# Fitting a nanobody to a polyketide cyclase

The surface of the polyketide cyclase that this nanobody covers has a mixed chemistry. Glycine-rich loops expose backbone atoms, neighboring strands supply leucine and valine side chains, and a helix carries several acidic residues. All the structures here are computed rather than measured, so every effect on binding is a prediction.

Target sequence: MPVMQSRIIHLSVEKPWAEVYDFAANPGNMPRWAAGLAGGLEADGEDWIAKGGPLGEVRVNFAPHNEFGVIDHVVTLPDGLKVYNALRVTPNGSGTEVSFTLLRLEGMTDEDFEQDASAITADLEMLKSLLEAD

Starting nanobody: ELQLVESGGGLVQAGGSLTVSCAASGDTFGITTMGWSRQAPGKERELVAEITSDGITKYADTVKGRFTISRDNAKNTLYLQMNSLKPEDTAMYYCAALTYRYQIPIDHWGQGTQVTVSG

Predicted structure:
């Protein structure tokens, strides 16, 4: 597997790190800001199940609670393929920097890659909006 | 953006055979599992068969031994060979594909192709 092209999608949230981490690291909140998960997540032991159509289950395993802002998670598809999503929150003065590392998967066109980058940006903007609205 | 188009439906006598197919076009990157479901009049949609990108198949009990699902990953085409057809197999047959991109798999559906089995 070659080293893939990458892009770090990031933004700043005007809220303390602990508040941002507590909200974003809770899988129960993720459907509120991650558009692809709007159908919901249901807990199943230490995993979460994304409810979709009839073509099988998608399982999501999240990093356990930690003090380093790691919200990484592994998505397991029905055929057993695993995709690693690197989501991080770090202090930025009195606020928080949120970042996602997007990788260009083999076979992606430039348009595919830009569409993924745009989707991540929109999700992070929704997360920011929810956190800053209180 | 992903388009799924079924074809090959029609009228067939009980005991006969028919193959339906589904062509995926457009944004086909990230297609993983594909499958067929069906909906008879007044019934809920029922999963009939599914096949993973590496060829693992699963069938509903009502069609096992009579139906065969297959796919051509290079052409993004899905097939359902239906043998020993019965009147109860009469339904609209829908192609489905599970795509994975950033975040979450999304199920996509075609418009369907009608299969009618007469006794």
């Amino acid at each position: 597997m070659p080293v893939m092209q990458s892009r770090i999608i990031h933004l700043s949230v005007e809220k303390p790190w602990a508040e941002v981490y507590d909200f974003a690291a809770n899988p129960g909140n993720m459907p509120r800001w991650a558009a692809g998960l709007a159908g919901g997540l249901e807990a199943d032991g230490e995993d979460w199940i994304a409810k979709g159509g009839p073509l099988g289950e998608v399982r999501v395993n999240f990093a356990p609670h930690n003090e380093f802002g790691v919200i990484d998670h592994v998505v397991t598809l029905p055929d057993g393929l695993k995709v690693y999503n690197a989501l991080r929150v770090t202090p930025n003065g009195s606020g928080t920097e949120v970042s996602f590392t997007l990788l260009r998967l083999e076979g992606m066109t430039d348009e595919d890659f830009e569409q993924d980058a745009s989707a991540i940006t929109a999700d992070l903007e929704m997360l920011k909006s929810l956190l800053e609205a209180d | 953006e992903l388009q799924l188009v079924e074809s090959g439906g029609g009228l067939v006598q009980a005991g006969g055979s028919l193959t339906v197919s589904c062509a995926a076009s457009g944004d086909t990157f990230g297609i993983t599992t594909m499958g067929w479901s069906r909906q008879a009049p007044g019934k809920e949609r029922e999963l009939v068969a599914e096949i993973t990108s590496d060829g693992i198949t699963k069938y509903a009990d009502t069609v096992k031994g009579r139906f065969t699902i297959s796919r051509d990953n290079a052409k993004n085409t899905l097939y359902l060979q239906m043998n020993s057809l019965k009147p109860e197999d009469t339904a609209m047959y829908y192609c489905a594909a599970l795509t994975y991109r950033y975040q979450i798999p999304i199920d996509h559906w075609g418009q369907g192709t009608q299969v009618t089995v007469s006794g």

Numbering runs sequentially along each chain, not by an antibody scheme. The binder starts with most of its contacts in its third binding loop, CDR3. There, Arg101 forms a salt bridge with target Asp116, while Tyr102 lies against target Phe100 and the helix. Each design mutates the best binder found so far, called the reference.

## CDR3 along the target's helix and strands

The first design combines Thr33→Ala, Tyr100→Arg, Arg101→Val and Tyr102→Leu, and its predicted affinity is lower than that of the reference. In the reference, binder Tyr100 covers target Leu77 and Val83, a nonpolar patch where arginine would bring an awkward charge. Valine cannot keep the salt bridge of Arg101, nor leucine the hydrogen bond from Tyr102 to target Asp123. The variant has no reliable modeled placement, so these explanations are inferences from the old contacts.

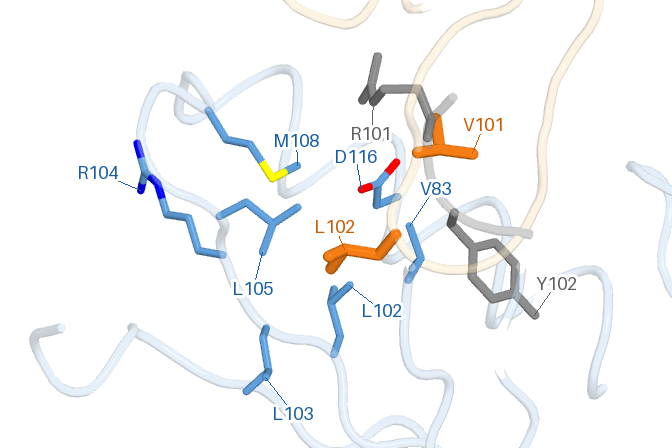
Tyr102→Leu and Arg101→Val are shown with target Val83, Leu102 and Asp116, with old side chains in gray, new ones in orange and target residues in blue. In every panel, a dashed line is a polar contact in that particular model; the text goes by what most predictions agree on, which may be fewer bonds.

Carrying Phe29→Leu, Met34→Val, Arg101→Leu and Tyr102→Gly, the binder is predicted to hold the target more loosely. Binder Phe29 originally rests on target Gly107 and Met108, whereas Met34 only grazes target Leu55. The new pose is uncertain, but giving up two contacting aromatic rings and a salt bridge is a plausible cost.

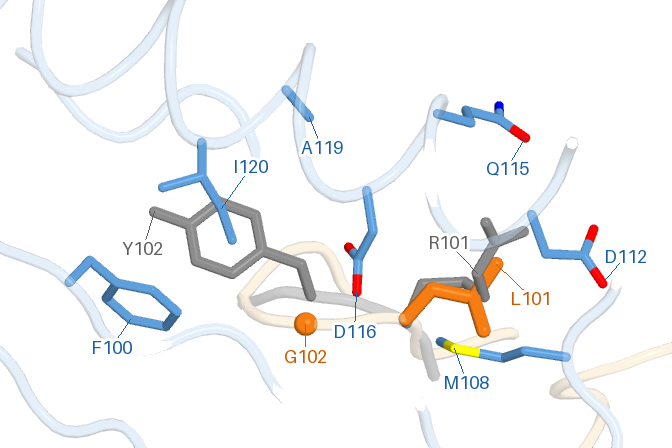
Tyr102→Gly and Arg101→Leu appear with target Phe100, Asp112, Asp116 and Ile120.

With only Arg101→Trp and Tyr102→Val in place, the binder is expected to bind worse. Neither new side chain offers a positive charge to the target's acidic helix, and valine lacks tyrosine's reach and hydroxyl group. No dependable pose emerges. Changing this pair is enough to hurt the prediction, although the two contributions cannot be separated.

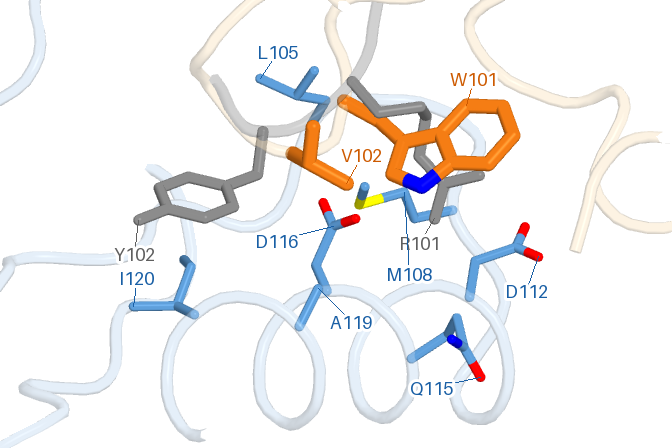
Tyr102→Val and Arg101→Trp are drawn with target Asp112, Gln115, Asp116 and Ile120.

For the design with Phe29→Ser, Thr33→Gly, Gln103→His and Pro105→Ile, predicted binding deteriorates. In the reference, binder Pro105 sits against target Val58 and Leu77, while Thr33 and Gln103 make only glancing contacts. The variant cannot be placed with confidence. Losing the Phe29 ring and introducing a flexible glycine may loosen the first binding loop, CDR1.

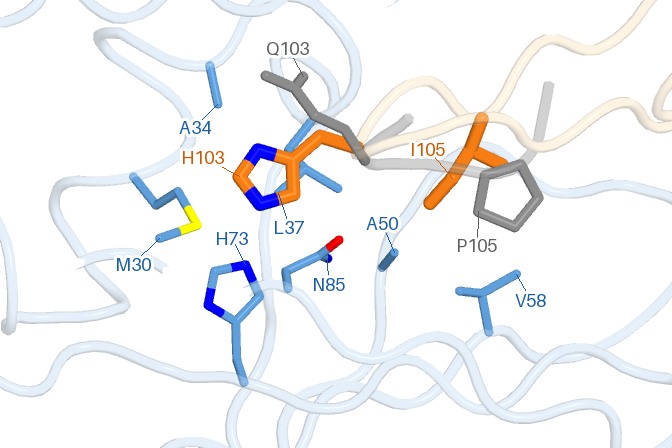
Gln103→His and Pro105→Ile are shown with target Leu37, Val58, His73 and Asn85.

Thr32→Val, Thr52→Asn, Gln103→His and Pro105→Ile, when placed in the reference, leave computed binding about where it was. Binder His103 gains a contact with target Ile120 and a hydrogen bond to target Asp123, but binder Tyr102 loses those same interactions, suggesting an even trade. Binder Val32, Asn52 and Ile105 meet target Leu77, Asp79 and Val58, respectively. Since the two CDR3 mutations are tolerated here, the previous design's loss may stem from its CDR1 changes.

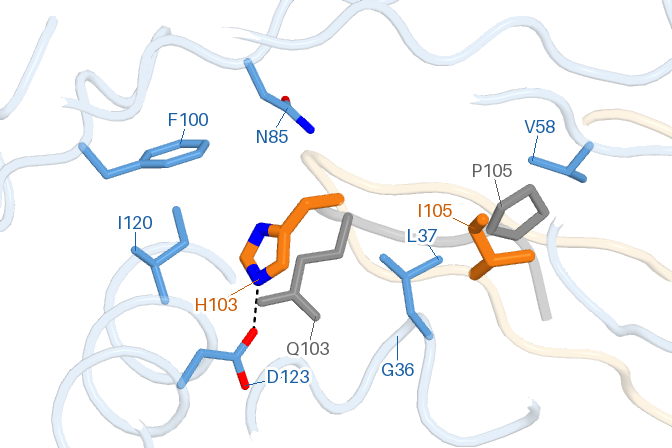
Gln103→His and Pro105→Ile appear with target Val58, Ile120 and Asp123.

The Gly35→Met and Tyr102→Lys design has a much lower predicted affinity than the reference. Binder Gly35 lies just within reach of target Leu55, where methionine may be too bulky, and lysine cannot reproduce the flat packing surface of Tyr102. Without a trustworthy pose, either explanation remains tentative. The starting nanobody is still the reference.

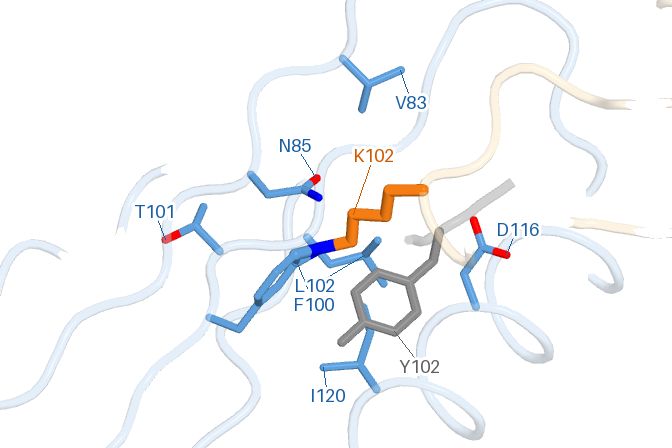
Tyr102→Lys is drawn with target Asn85, Phe100, Asp116 and Ile120.

## The target's loops and the flanks of CDR3

Given Thr33→Val, Arg101→Ser, Tyr102→Ser and Pro105→Arg, the binder is predicted to grip the target far more tightly. The old salt bridge and aromatic packing disappear, and both serines instead hydrogen-bond to target Asp116. Where proline touched the target's strands, binder Arg105 lies on target Gly52 and bonds to the backbone of target Gly53. Binder Val33 settles against target Leu55 and Pro78.

Unmutated residues gain hydrogen bonds too: binder Thr32 with target Asp79, and binder Glu50 with the backbone of target Gly56. Small hydroxyl groups at positions 101 and 102 may suit the acidic helix better than the earlier replacements, but no single mutation can take the credit. All four pass into the new reference.

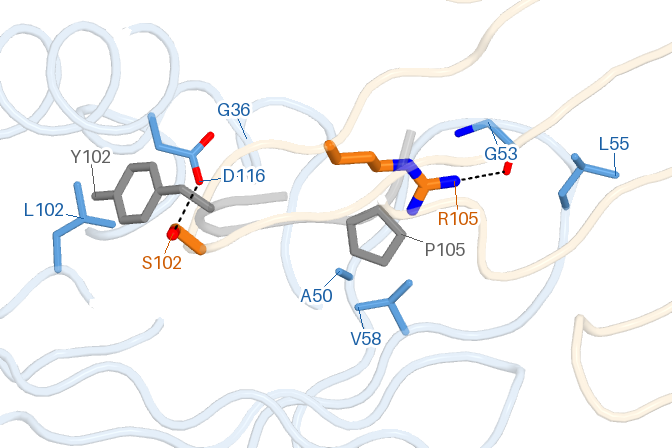
Tyr102→Ser and Pro105→Arg are shown with target Gly53, Leu55, Val58 and Asp116.

With Ser101→Ala and Arg105→Gln in place, the binder is expected to bind much worse. Alanine has no hydroxyl to offer target Asp116. Glutamine, shorter than arginine and uncharged, loses the bond to target Gly53 and merely brushes target Gly36 and Leu77. Binder Thr32 also loses its bond to the target Asp79 side chain. Some nonpolar contacts form elsewhere, apparently without making up for the polar ones.

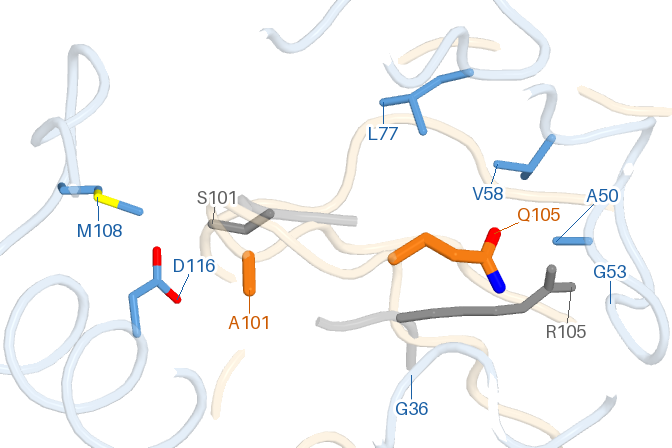
Arg105→Gln and Ser101→Ala appear with target Gly36, Gly53, Leu77 and Asp116.

For the Glu50→His design, modeled binding deteriorates sharply. This lone mutation in the second binding loop, CDR2, exchanges a hydrogen bond to the backbone of target Gly56 for packing against target Leu55. The effect spreads: binder Thr32 and Thr52 both lose contact with target Pro78, and Thr32 loses a bond to target Asp79. Glutamate may therefore help seat the binder against both target loops, and it is retained.

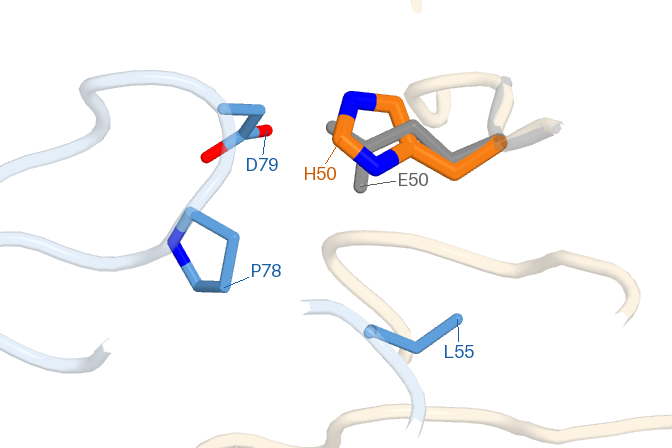
Glu50→His is shown with target Leu55, Pro78 and Asp79, with the old binder overlaid on the new pose.

Introducing Thr32→Val, Thr52→Asn, Ser101→Arg and Arg105→Pro shifts predicted binding very unfavorably. The restored Arg101 makes salt bridges with target Asp112 and Asp116, but proline gives up the bond to target Gly53. Around target Asp79, binder Val32 cannot make threonine's hydrogen bonds, Asn52 scarcely makes contact, and Ser53 loses its bond. The losses at the loops seem to outweigh any gain at the helix, and the reference stands.

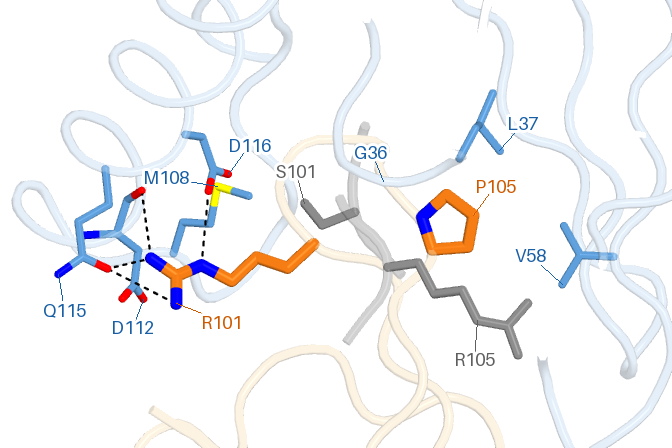
Arg105→Pro and Ser101→Arg are drawn with target Val58, Asp112, Gln115 and Asp116.

## The leucine patch and the acidic edge

The Ala97→Trp and Tyr100→Val design has a higher predicted affinity than the reference. Binder Tyr100 had rested on target Val75 and Leu77, whereas valine nestles among target Leu77, Leu81 and Leu105, a natural setting for a compact, branched hydrocarbon. Binder Ser102 adds a backbone hydrogen bond to target Asn85, and binder Arg105 bonds to the backbone of target Gly56. Position 97 only skims target Leu55 with either side chain, so valine is the likelier contributor. Both mutations are carried forward.

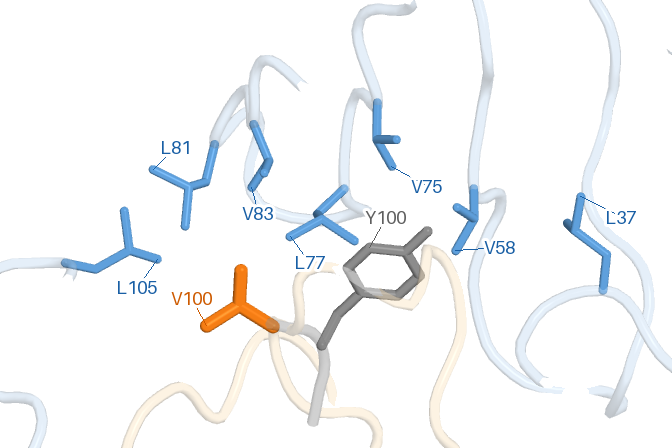
Tyr100→Val is shown with target Val75, Leu77, Leu81 and Leu105.

With Asp27→Lys and Trp97→Ala, the binder is computed to bind more tightly. Binder Asp27 had placed a negative charge near target Asp112. Lysine turns that likely repulsion into a salt bridge and also hydrogen-bonds to target Gln115. Position 97 remains marginal, while binder Val33 regains a contact with target Leu55 that the previous design had lost. Charge reversal is an appealing explanation, though removing the bulky tryptophan may also help. This design becomes the reference.

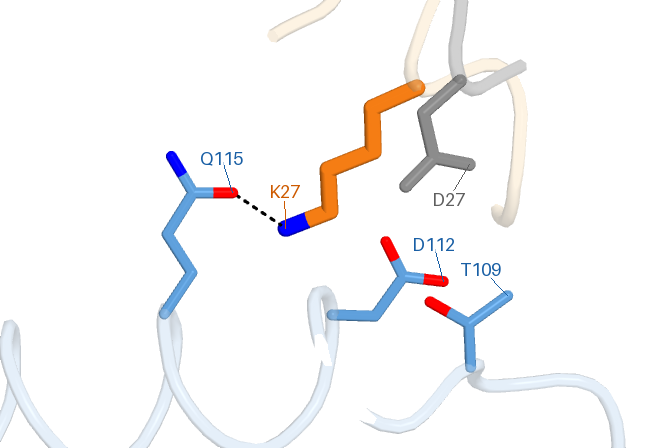
Asp27→Lys appears with target Thr109, Asp112 and Gln115.

Once Thr32→Tyr and Arg105→Phe are in place, the binder is expected to bind far worse. In the reference, binder Arg105 hydrogen-bonds to the backbone of target Ala50, Gly53, Leu55 and Gly56. Phenylalanine has no side-chain donors and lies instead against target Leu37, Val58 and Val75. Binder Tyr32 reaches target Leu81, but the pose shifts and binder Val100 loses that leucine and target Leu105. Aromatic packing appears a poor substitute for the arginine's network.

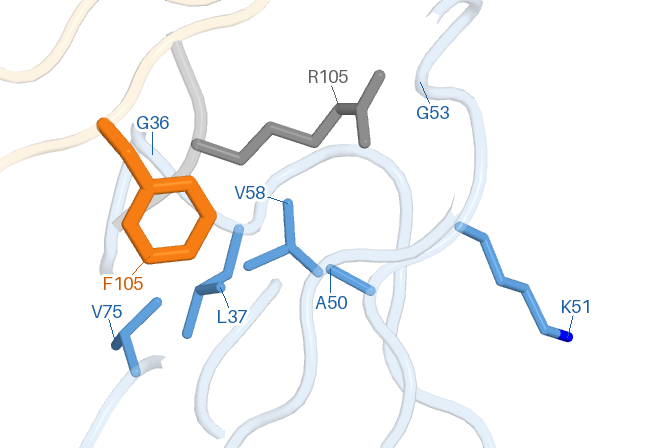
Arg105→Phe is drawn with target Leu37, Ala50, Gly53, Val58 and Val75.

For the Thr28→Ile and Ser101→Arg design, predicted binding falls steeply. Binder position 28 has no stable target contact before or after. Arg101 makes salt bridges with target Asp112 and Asp116, where the reference serine only lightly touches the latter. However, binder Lys27, Thr32 and Val100 lose their packing against target Asp112, Leu77 and Leu81, respectively. The long arginine may unsettle its neighbors, although an effect of Ile28 cannot be excluded. Neither mutation is kept.

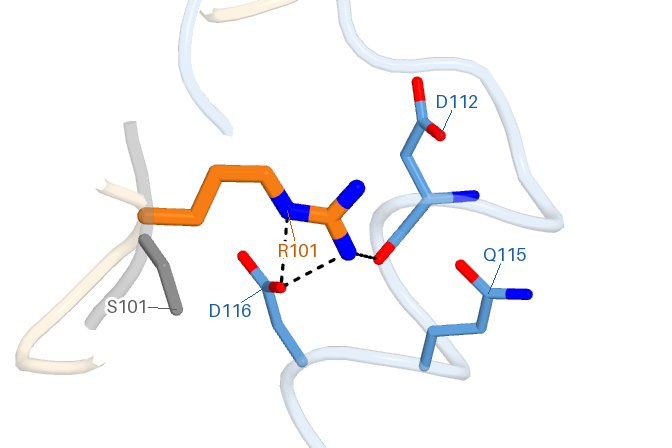
Ser101→Arg is shown with target Asp112, Gln115 and Asp116.

Lys27→Asn, when placed in the reference, shifts modeled binding favorably. Asparagine makes a hydrogen bond to target Asp112, replacing lysine's salt bridge there and its bond to target Gln115. These contacts do not explain the gain, but the result shows that the prediction needs no positive charge at this position. Asn27 joins the reference.

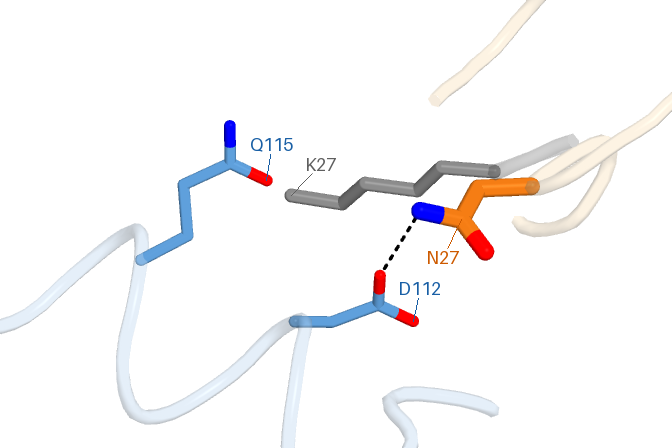
Lys27→Asn appears with target Asp112 and Gln115.

The design combining Met34→Phe, Val100→Ile, Gln103→Leu and Ile104→Trp has a much lower predicted affinity than the reference. Binder Ile104 had touched target Leu37, His73 and Val75, and tryptophan extends to target Met30, Ala34, Gly36 and Ile120 while hydrogen-bonding to target His73. Binder Ile100 and Leu103 also broaden their contacts, and Phe34 stays peripheral. Yet binder Thr32 loses its packing on target Pro78 and its hydrogen bonds to target Asp79. The added bulk may pry CDR1 away, so a fuller local fit need not improve the whole interface.

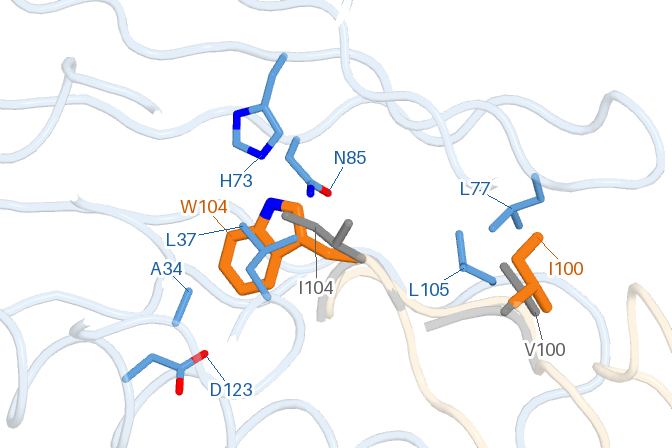
Ile104→Trp and Val100→Ile are drawn with target Ala34, Leu37, His73, Leu77 and Leu105.

## The whole interface

The best design is the reference that acquired Asn27. It differs from the start by Asp27→Asn, Thr33→Val, Tyr100→Val, Arg101→Ser, Tyr102→Ser and Pro105→Arg. Its predicted binding is far better than that of the starting nanobody, and its interface is modeled with confidence.

Final nanobody: ELQLVESGGGLVQAGGSLTVSCAASGNTFGITVMGWSRQAPGKERELVAEITSDGITKYADTVKGRFTISRDNAKNTLYLQMNSLKPEDTAMYYCAALTVSSQIRIDHWGQGTQVTVSG

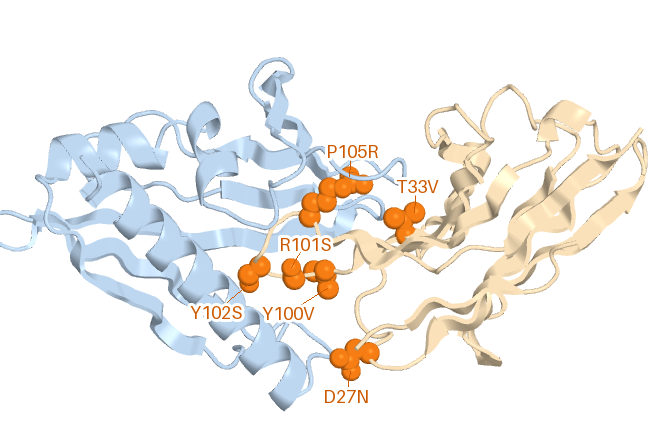
The final complex shows the target in pale blue and the binder in pale orange, with side chains that differ from the start as orange spheres.

The predictions favor a binder that holds two target loops through hydrogen bonds. Binder Arg105, Glu50 and Asp107 engage the backbone in and beside the target's glycine-rich loop, while binder Thr32 and Ser53 engage target Asp79. Between these anchors, aliphatic side chains fit well: binder Val33 and Leu98 on target Leu55 and Pro78, Val100 on target Leu77 and Leu81, and Ile104 on target Leu37 and Val75. Binder Phe29 supplies a ring against target Gly107 and Met108.

Toward the acidic helix, the predictions favor small, neutral, polar residues, with serine at binder positions 101 and 102 and asparagine at 27. They disfavor replacing Glu50 with histidine and, on the evidence of combined mutations, removing Arg105, restoring Arg101 or leaving a negative charge at 27. Above all, they argue against bulk or salt bridges gained at the expense of contacts with the target's loops.